# Fitting a minibinder to a cell wall hydrolase

How do you cover a greasy protein surface while satisfying the charges around it? The site on this cell wall hydrolase from Aurantimonas coralicida mixes leucine, isoleucine and alanine with acidic and basic side chains. A 78-residue minibinder must match both its shape and its chemistry.

Target sequence: MKITAPDIEVLARTVYGEARGESALGKLAVAWVVVNRAKRARSGLAAACLKSIHFSCWNNARANDANQLAMMTADLSDPVFARCVIAALQAAHGLAPDPTGGARHYHALGVRPRWARGKSYETIGRHRFYRGID

Starting binder: MIKKDFKIDPKHFKKFQKVAKKYGLPEEIVESLFEIFKIFLNAKFDGKDEDEQDAIFEKFLLYFFTVFGEEKKELKKQ

This is the structural model for those sequences.
């Protein structure tokens, strides 16, 4: 599938909202989860970002004004956002390998979702990534 | 509303393309990234003369690809 500038922008803003405090590997991992979801769903990257429950800030489902504002106003002069754009490019175009092994689900370490019970995971930064959850 | 008329001179794309290819970016990535640059640079160019615009472009070009190179090295340390 062709990857457009809007796809990269939406993916980068998703990474910024989900993982701006993470290392290069942690940002790359979150970006790859979106790529893996898009490939599974046979959809574009922007659609995958907007459809995910982890990215509800795009759908304005909650009044999370601080995080949503930061996501929508960050630009390339912010070095943290620039690193998110780089992670998005690397995952979307396969410039760096998937550190999650094909994961399509993740959660922060401080969260214990029921869907994660008894499942194998890989920890990257402050997230747990899960393969094989549908 | 993704595309707008840009004030950016075609010389900026040529220079961007040359640097991006030096960093090994495929042609389709170069075009996609430059579209993102144009959105950002168009806002920064507003009210600037040509010399100021060139200076802003050069500074941002260097900045971005320095960060890009750093991130590639960081991933290789894995």
């Amino acid at each position: 599938m062709k990857i457009t500038a809007p796809d990269i922008e939406v993916l980068a803003r998703t990474v910024y909202g989900e993982a701006r405090g993470e290392s290069a590997l942690g940002k790359l991992a979150v970006a790859w989860v979106v790529v893996n979801r898009a490939k599974r769903a046979r959809s574009g990257l922007a659609a995958a970002c907007l459809k995910s429950i982890h990215f509800s800030c795009w759908n304005n489902a909650r009044a999370n004004d601080a995080n949503q504002l930061a996501m929508m106003t960050a630009d390339l002069s912010d070095p943290v956002f620039a690193r998110c754009v780089i992670a998005a490019l690397q995952a979307a175009h396969g410039l760096a390998p998937d550190p999650t092994g094909g994961a399509r689900h993740y959660h922060a370490l401080g969260v214990r979702p029921r869907w994660a019970r008894g499942k194998s995971y890989e920890t990257i930064g402050r997230h747990r990534f899960y393969r094989g959850i549908d | 509303m993704i595309k707008k008329d840009f004030k950016i001179d075609p010389k900026h794309f040529k220079k961007f393309q040359k640097v991006a290819k030096k960093y090994g970016l495929p042609e389709e990535i170069v075009e996609s990234l430059f579209e993102i640059f144009k959105i950002f640079l168009n806002a920064k160019f507003d009210g600037k003369d040509e010399d100021e615009q060139d200076a802003i472009f050069e500074k941002f070009l260097l900045y971005f690809f320095t960060v890009f190179g750093e991130e590639k090295k960081e991933l290789k340390k894995q």

The binder's second and third helices face the site. Every complex here is a model, and every binding outcome is predicted from such models rather than measured. Each variant is built from the incumbent, the best design so far, and compared with it.

## 1. I2T/L25Y/E71D/L75F

Binder I2 and L25 graze target P6 and L95, respectively. Binder E71 meets target I86 and salt-bridges R83, while binder L75 rests on target A24, L25 and L28. How does I2T/L25Y/E71D/L75F alter recognition of the target?

Predicted recognition worsens greatly. The variant cannot be placed reliably, so its contacts are unknown and no single swap can be blamed.

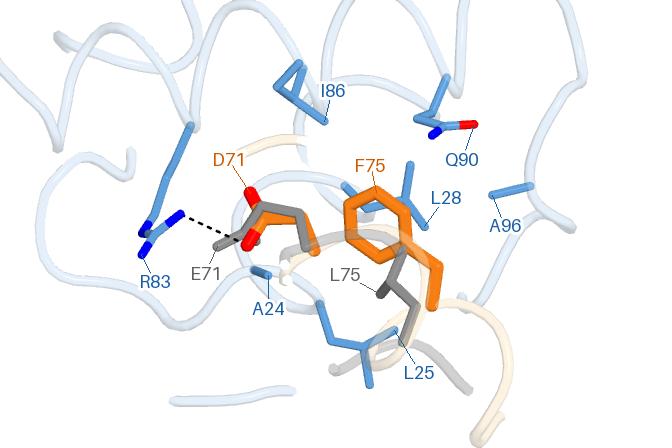
L75F and E71D near target A24, L25, L28, R83 and I86, with old side chains gray, new ones orange and target residues blue. The close-ups each come from a single predicted structure, whose polar contacts are dashed; the text follows the consensus of the predictions, so the two can differ.

## 2. I29Y/E74D

Binder I29 lies against target H93 and L95, and binder E74 against target A24. What is the impact of I29Y/E74D on binding strength?

Predicted strength falls sharply. Y29 keeps both neighbours and hydrogen-bonds to the target's H93 backbone, but the shorter D74 has no lasting contact. Binder Y63 also loses its hydrogen bond to the target's L76 backbone, suggesting a wider disturbance.

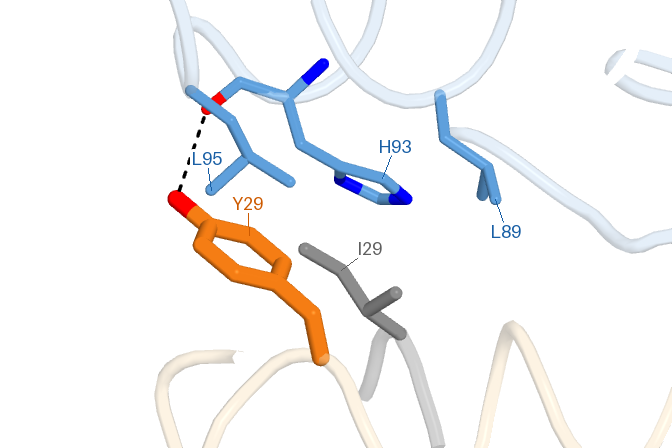
I29Y beside target L89, H93 and L95.

## 3. E28W/I39V/F60G/E71D

Binder E28 has no regular target partner, I39 brushes target E9, F60 covers target L76, and E71 meets target R83 and I86. Could E28W/I39V/F60G/E71D cost the binder some grip?

Yes, the modelled grip loosens greatly, and no dependable pose emerges. Glycine removes a large nonpolar side chain and favors helices poorly, making F60G a plausible but unproven cause.

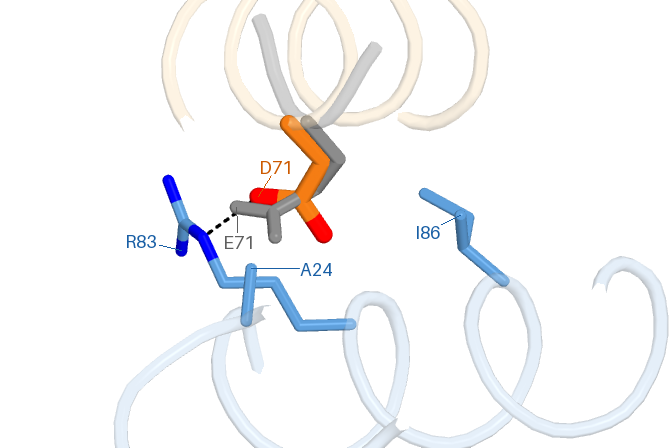
E71D near target A24, R83 and I86.

## 4. I2Y/P26L

Binder I2 skims target P6, and binder P26 sits against target L95. Following I2Y/P26L, how does the binder compare with the incumbent?

It is predicted to bind far worse. Neither new residue holds a contact, and binder Y63 and F64 lose their hydrogen bond and packing, respectively, with target L76. Proline's rigidity may help position the second helix.

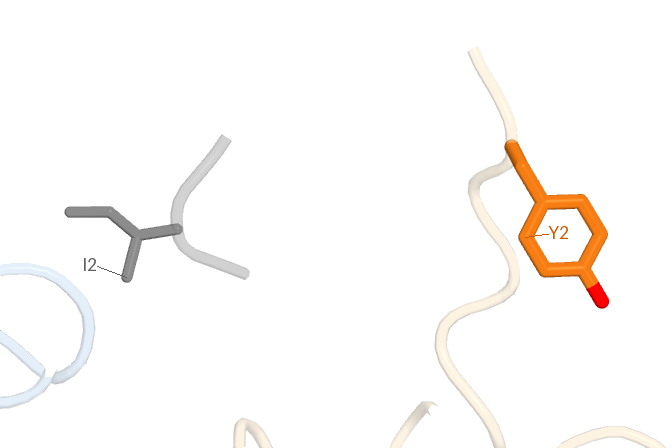
I2Y, with the old binder laid onto the new pose and no target residue near enough to draw.

## 5. I29Q/Q78M

Binder I29 touches target H93 and L95, while binder Q78 touches target L25. Is the I29Q/Q78M variant a weaker or stronger partner?

Much weaker, the prediction suggests. M78 retains target L25, but Q29 keeps only H93. The binder also loses contacts with target L76 and A24. A long polar side chain may fit poorly at 29, though neither swap is isolated.

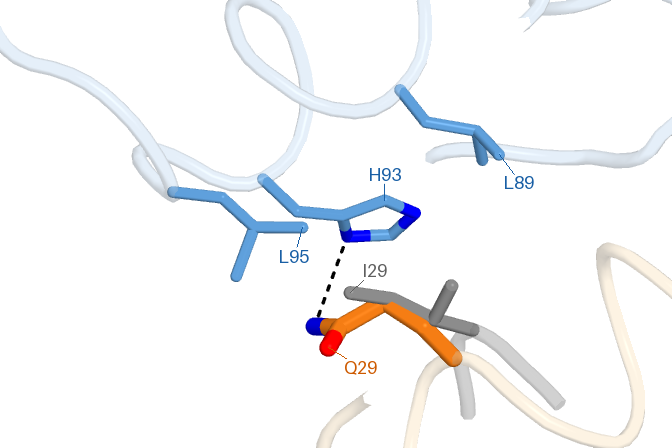
I29Q beside target L89, H93 and L95.

## 6. K44E

Binder K44 makes only glancing contact with target D75. How does K44E alter recognition?

Modelled recognition becomes much worse. E44 puts a negative charge close to the target's aspartate, and contacts with target L76 and A24 disappear elsewhere. Repulsion is the likely cause: charges act at a distance, so even a marginal contact can matter.

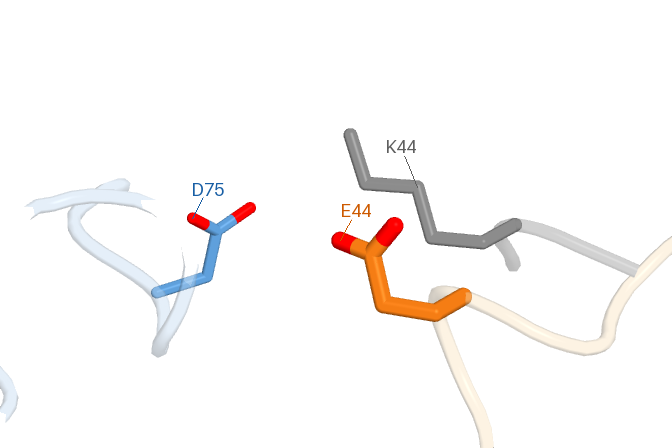
K44E next to target D75.

## 7. I29H/F68I

Binder I29 contacts target H93 and L95, and binder F68 leans on target I86. What does I29H/F68I do to binding strength?

Predicted strength drops steeply, with no trustworthy pose to explain it. Like tyrosine and glutamine, histidine lacks isoleucine's branch next to the backbone. That shape may matter at 29, but each of these swaps comes with another.

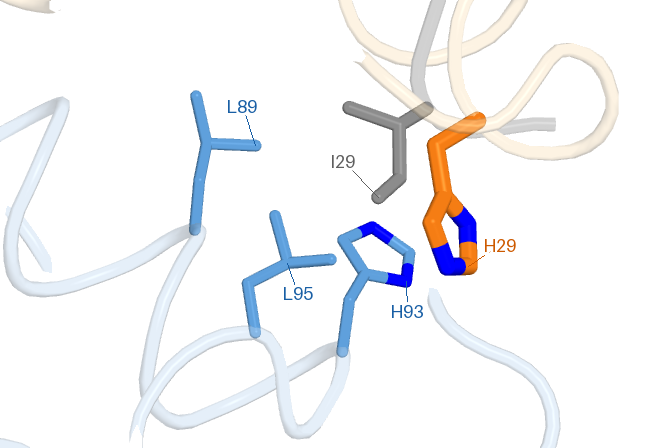
I29H near target L89, H93 and L95.

## 8. P26I/F64L

Binder P26 meets target L95, while binder F64 spans target L76 and I86. Could P26I/F64L weaken the grip?

Yes, the computed grip is far looser. I26 makes no persistent contact, and L64 merely brushes target I86. Leucine seems too small to span the gap, although losing the proline could also be responsible.

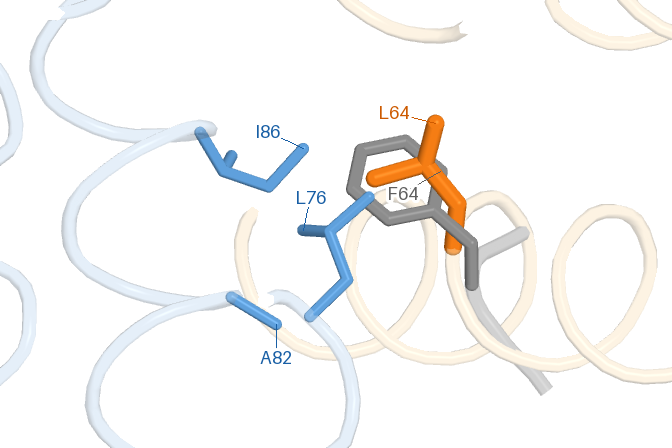
F64L among target L76, A82 and I86.

## 9. F68L/E71M

Binder F68 and E71 both touch target I86, and E71 salt-bridges target R83. Following F68L/E71M, how does the binder compare with the incumbent?

It is expected to bind comparably, so the incumbent stays. L68 keeps target I86, and M71 reaches target A24, R83, I86 and A87. Binder E70 loses its bridge to target R83, but binder E74 forms one and hydrogen-bonds to the target's A24 backbone. Added packing and a substitute acid probably offset the losses.

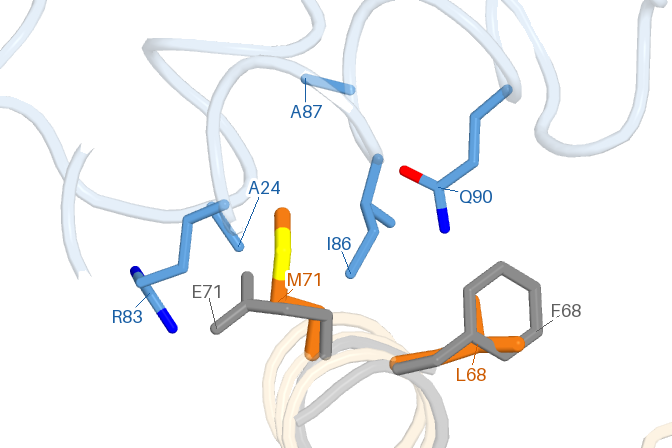
E71M and F68L near target A24, R83, I86 and A87.

## 10. F40L

Binder F40 lies over target D75 and L76. Is the F40L variant a weaker or stronger partner?

Stronger, according to the prediction, and it becomes the incumbent. L40 contacts target E9, L76, F81 and V85, while binder L41 joins in against target L76. The smaller side chain apparently settles where the ring could not. Binder Y63 loses its hydrogen bond here too, so that bond seems dispensable.

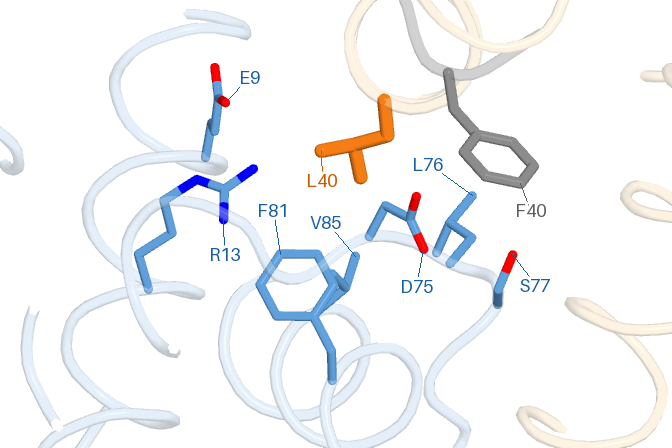
F40L among target E9, D75, L76, F81 and V85.

## 11. E71D

Binder E71 touches target I86 and pairs with target R83. How does E71D, on its own, alter recognition?

Predicted recognition worsens. D71 preserves the salt bridge and touches target A24, but leaves I86. With the charge unchanged, the shorter reach probably costs useful packing in this setting.

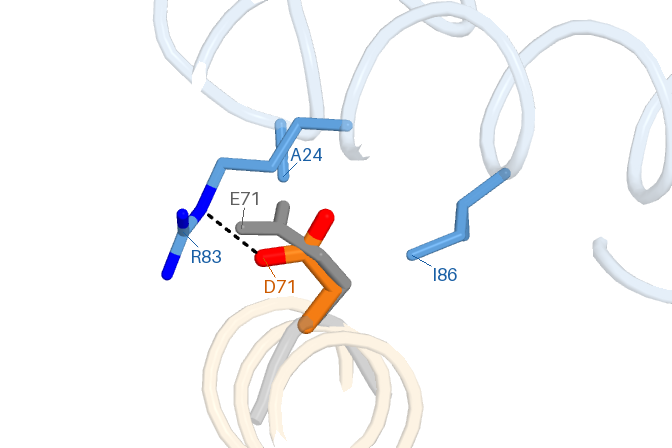
E71D beside target A24, R83 and I86.

## 12. S32T/V67L

Binder S32 lightly touches target I3, A5 and H93, and binder V67 rests against target R83 and I86. What is the impact of S32T/V67L on binding strength?

Predicted strength increases, and both swaps join F40L in the incumbent. T32 sits against target T4 and A5, and L67 reaches target P79. Binder Y63 regains its hydrogen bond to target L76, though L40 leaves target V85. Each swap adds a carbon that may fill space, but their contributions cannot be separated.

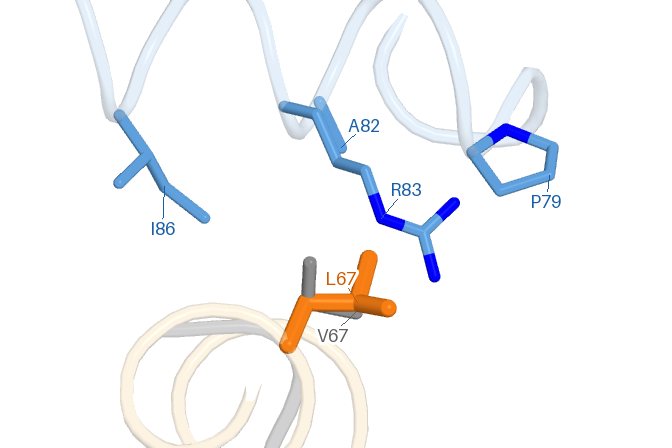
V67L near target P79, A82, R83 and I86.

## 13. T32N

Binder T32 nestles against target T4 and A5. Could T32N cost some grip?

No, the modelled grip stays about as before, and threonine is retained. N32 hydrogen-bonds to the target's I3 and A5 backbone and to H93. These bonds may only repay the lost packing and the cost of stripping water from the amide.

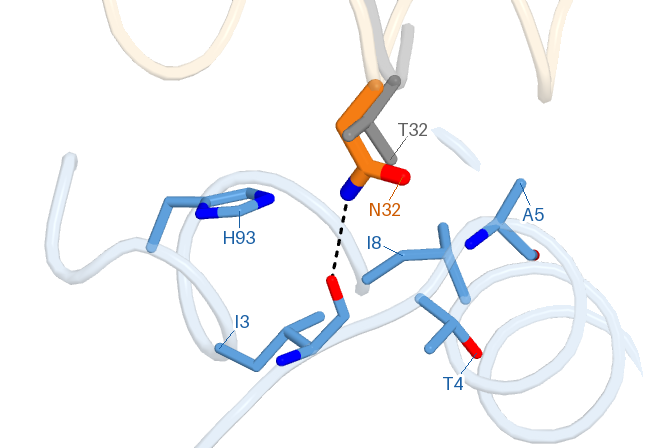
T32N beside target I3, T4, A5 and H93.

## 14. F60L

Binder F60 covers target L76 and S77. Following F60L, how does the binder compare with the incumbent?

It is predicted to bind worse. L60 only grazes target S77, while binder Y63 loses target L76 and binder T32 loses target T4. The substitution that helps at 40 hurts here, probably because reaching L76 from 60 takes the longer ring.

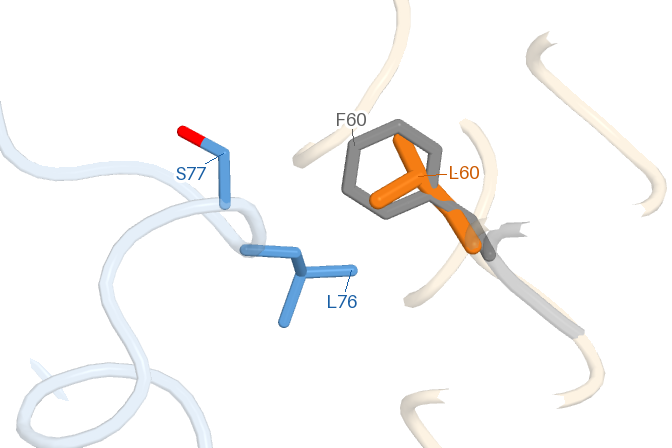
F60L next to target L76 and S77.

## 15. E74K

Binder E74 touches target A24. Is the E74K variant a weaker or stronger partner?

Apparently neither, in the model, so the incumbent stands. K74 keeps target A24 while bringing a positive charge near target R83. Binder L40 regains target V85, and T32 loses target A5. Unlike at 44, like charges are tolerated, perhaps because binder E70 and E71 are nearby to offset them.

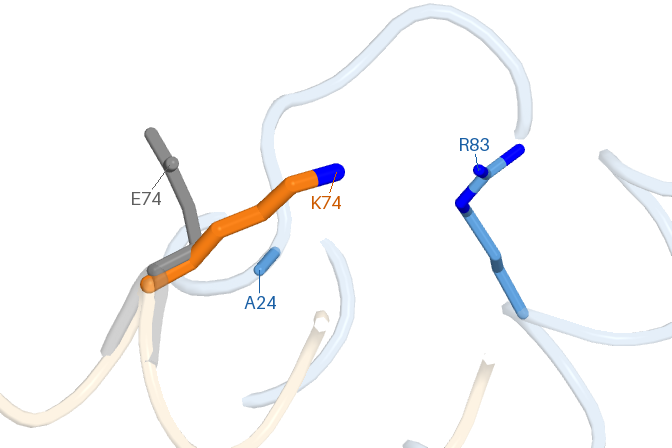
E74K near target A24 and R83.

## 16. I29T/Y63K/E71D/K72Q

Binder I29 now touches target H93. Binder Y63 contacts target L76 and P79, hydrogen-bonding to the L76 backbone. Binder E71 meets target I86 and bridges R83, and binder K72 brushes target Q90. How does I29T/Y63K/E71D/K72Q alter recognition?

Predicted recognition improves, and all four swaps enter the incumbent. T29 lies against target L89 and H93 and hydrogen-bonds to the histidine. K63 has no stable contact, D71 keeps the bridge while trading target I86 for A24, and Q72 remains marginal. Binder T32 exchanges target T4 for H93, and binder I39 gains target P6.

Threonine keeps isoleucine's branching and adds a hydroxyl, a plausible source of the gain, though no variant isolates it. E71D hurts alone in an earlier design, so it may simply be carried by its companions.

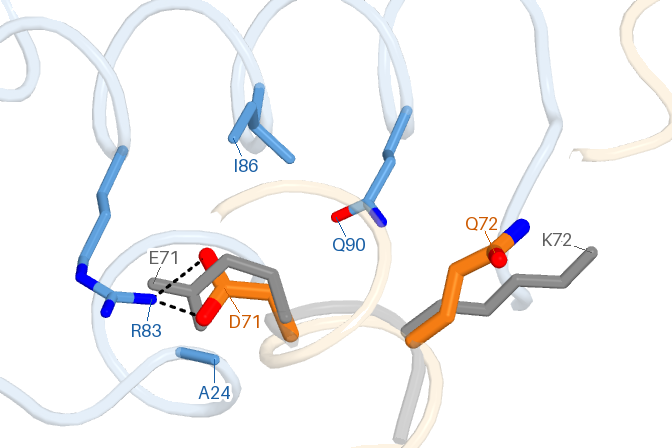
E71D and K72Q near target A24, R83, I86 and Q90.

## 17. T32V/F37Y/F60Y/E74K

Binder T32 touches target A5 and H93, binder F37 and F60 flank target L76, F60 also meets target S77, and binder E74 skims target A24. What does T32V/F37Y/F60Y/E74K do to binding strength?

Predicted strength decreases. V32, Y37 and Y60 keep their predecessors' partners, and K74 approaches target R83. Binder I39 loses target P6, and binder K44 loses a hydrogen bond to target S77. The tyrosine hydroxyls may suit this nonpolar patch poorly, but the contacts single out no swap.

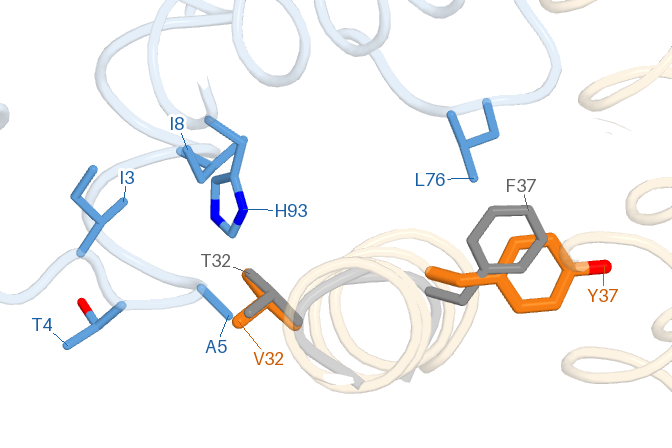
T32V and F37Y with target A5, I8, L76 and H93.

## What this target wants

The best design is variant 16, carrying I29T/S32T/F40L/Y63K/V67L/E71D/K72Q. Its interface is modelled with confidence, and it is predicted to bind far better than the start.

Final binder: MIKKDFKIDPKHFKKFQKVAKKYGLPEETVETLFEIFKILLNAKFDGKDEDEQDAIFEKFLLKFFTLFGEDQKELKKQ

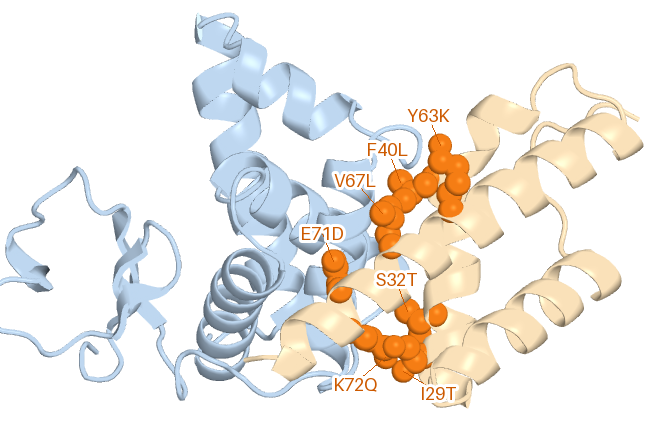
The whole final complex, with the target pale blue, the binder pale orange and side chains that differ from the start as orange spheres.

The predictions favor a nonpolar cluster around target L76, built from binder F37, L40, L41, F60 and F64. Size matters by position: leucine beats phenylalanine at 40, and the reverse holds at 60. Binder F64 and F68 cover target I86, with L67 against target P79 and R83. Further nonpolar contacts join binder L33 to target L89, I36 to target A5 and I8, and L75 to target A24, L25 and L28.

Near target H93, the models favor small polar side chains, with threonine at binder 29 and threonine or asparagine at 32. The best design also pairs the surrounding charges, setting binder K44 against target D75 and binder E70 and D71 against target R83.

The clearest things to avoid are an acid at binder 44 and a smaller side chain at 60. Replacing P26, shrinking F64 or putting a ring or long polar side chain at 29 also looks risky, though that evidence comes only from combined swaps.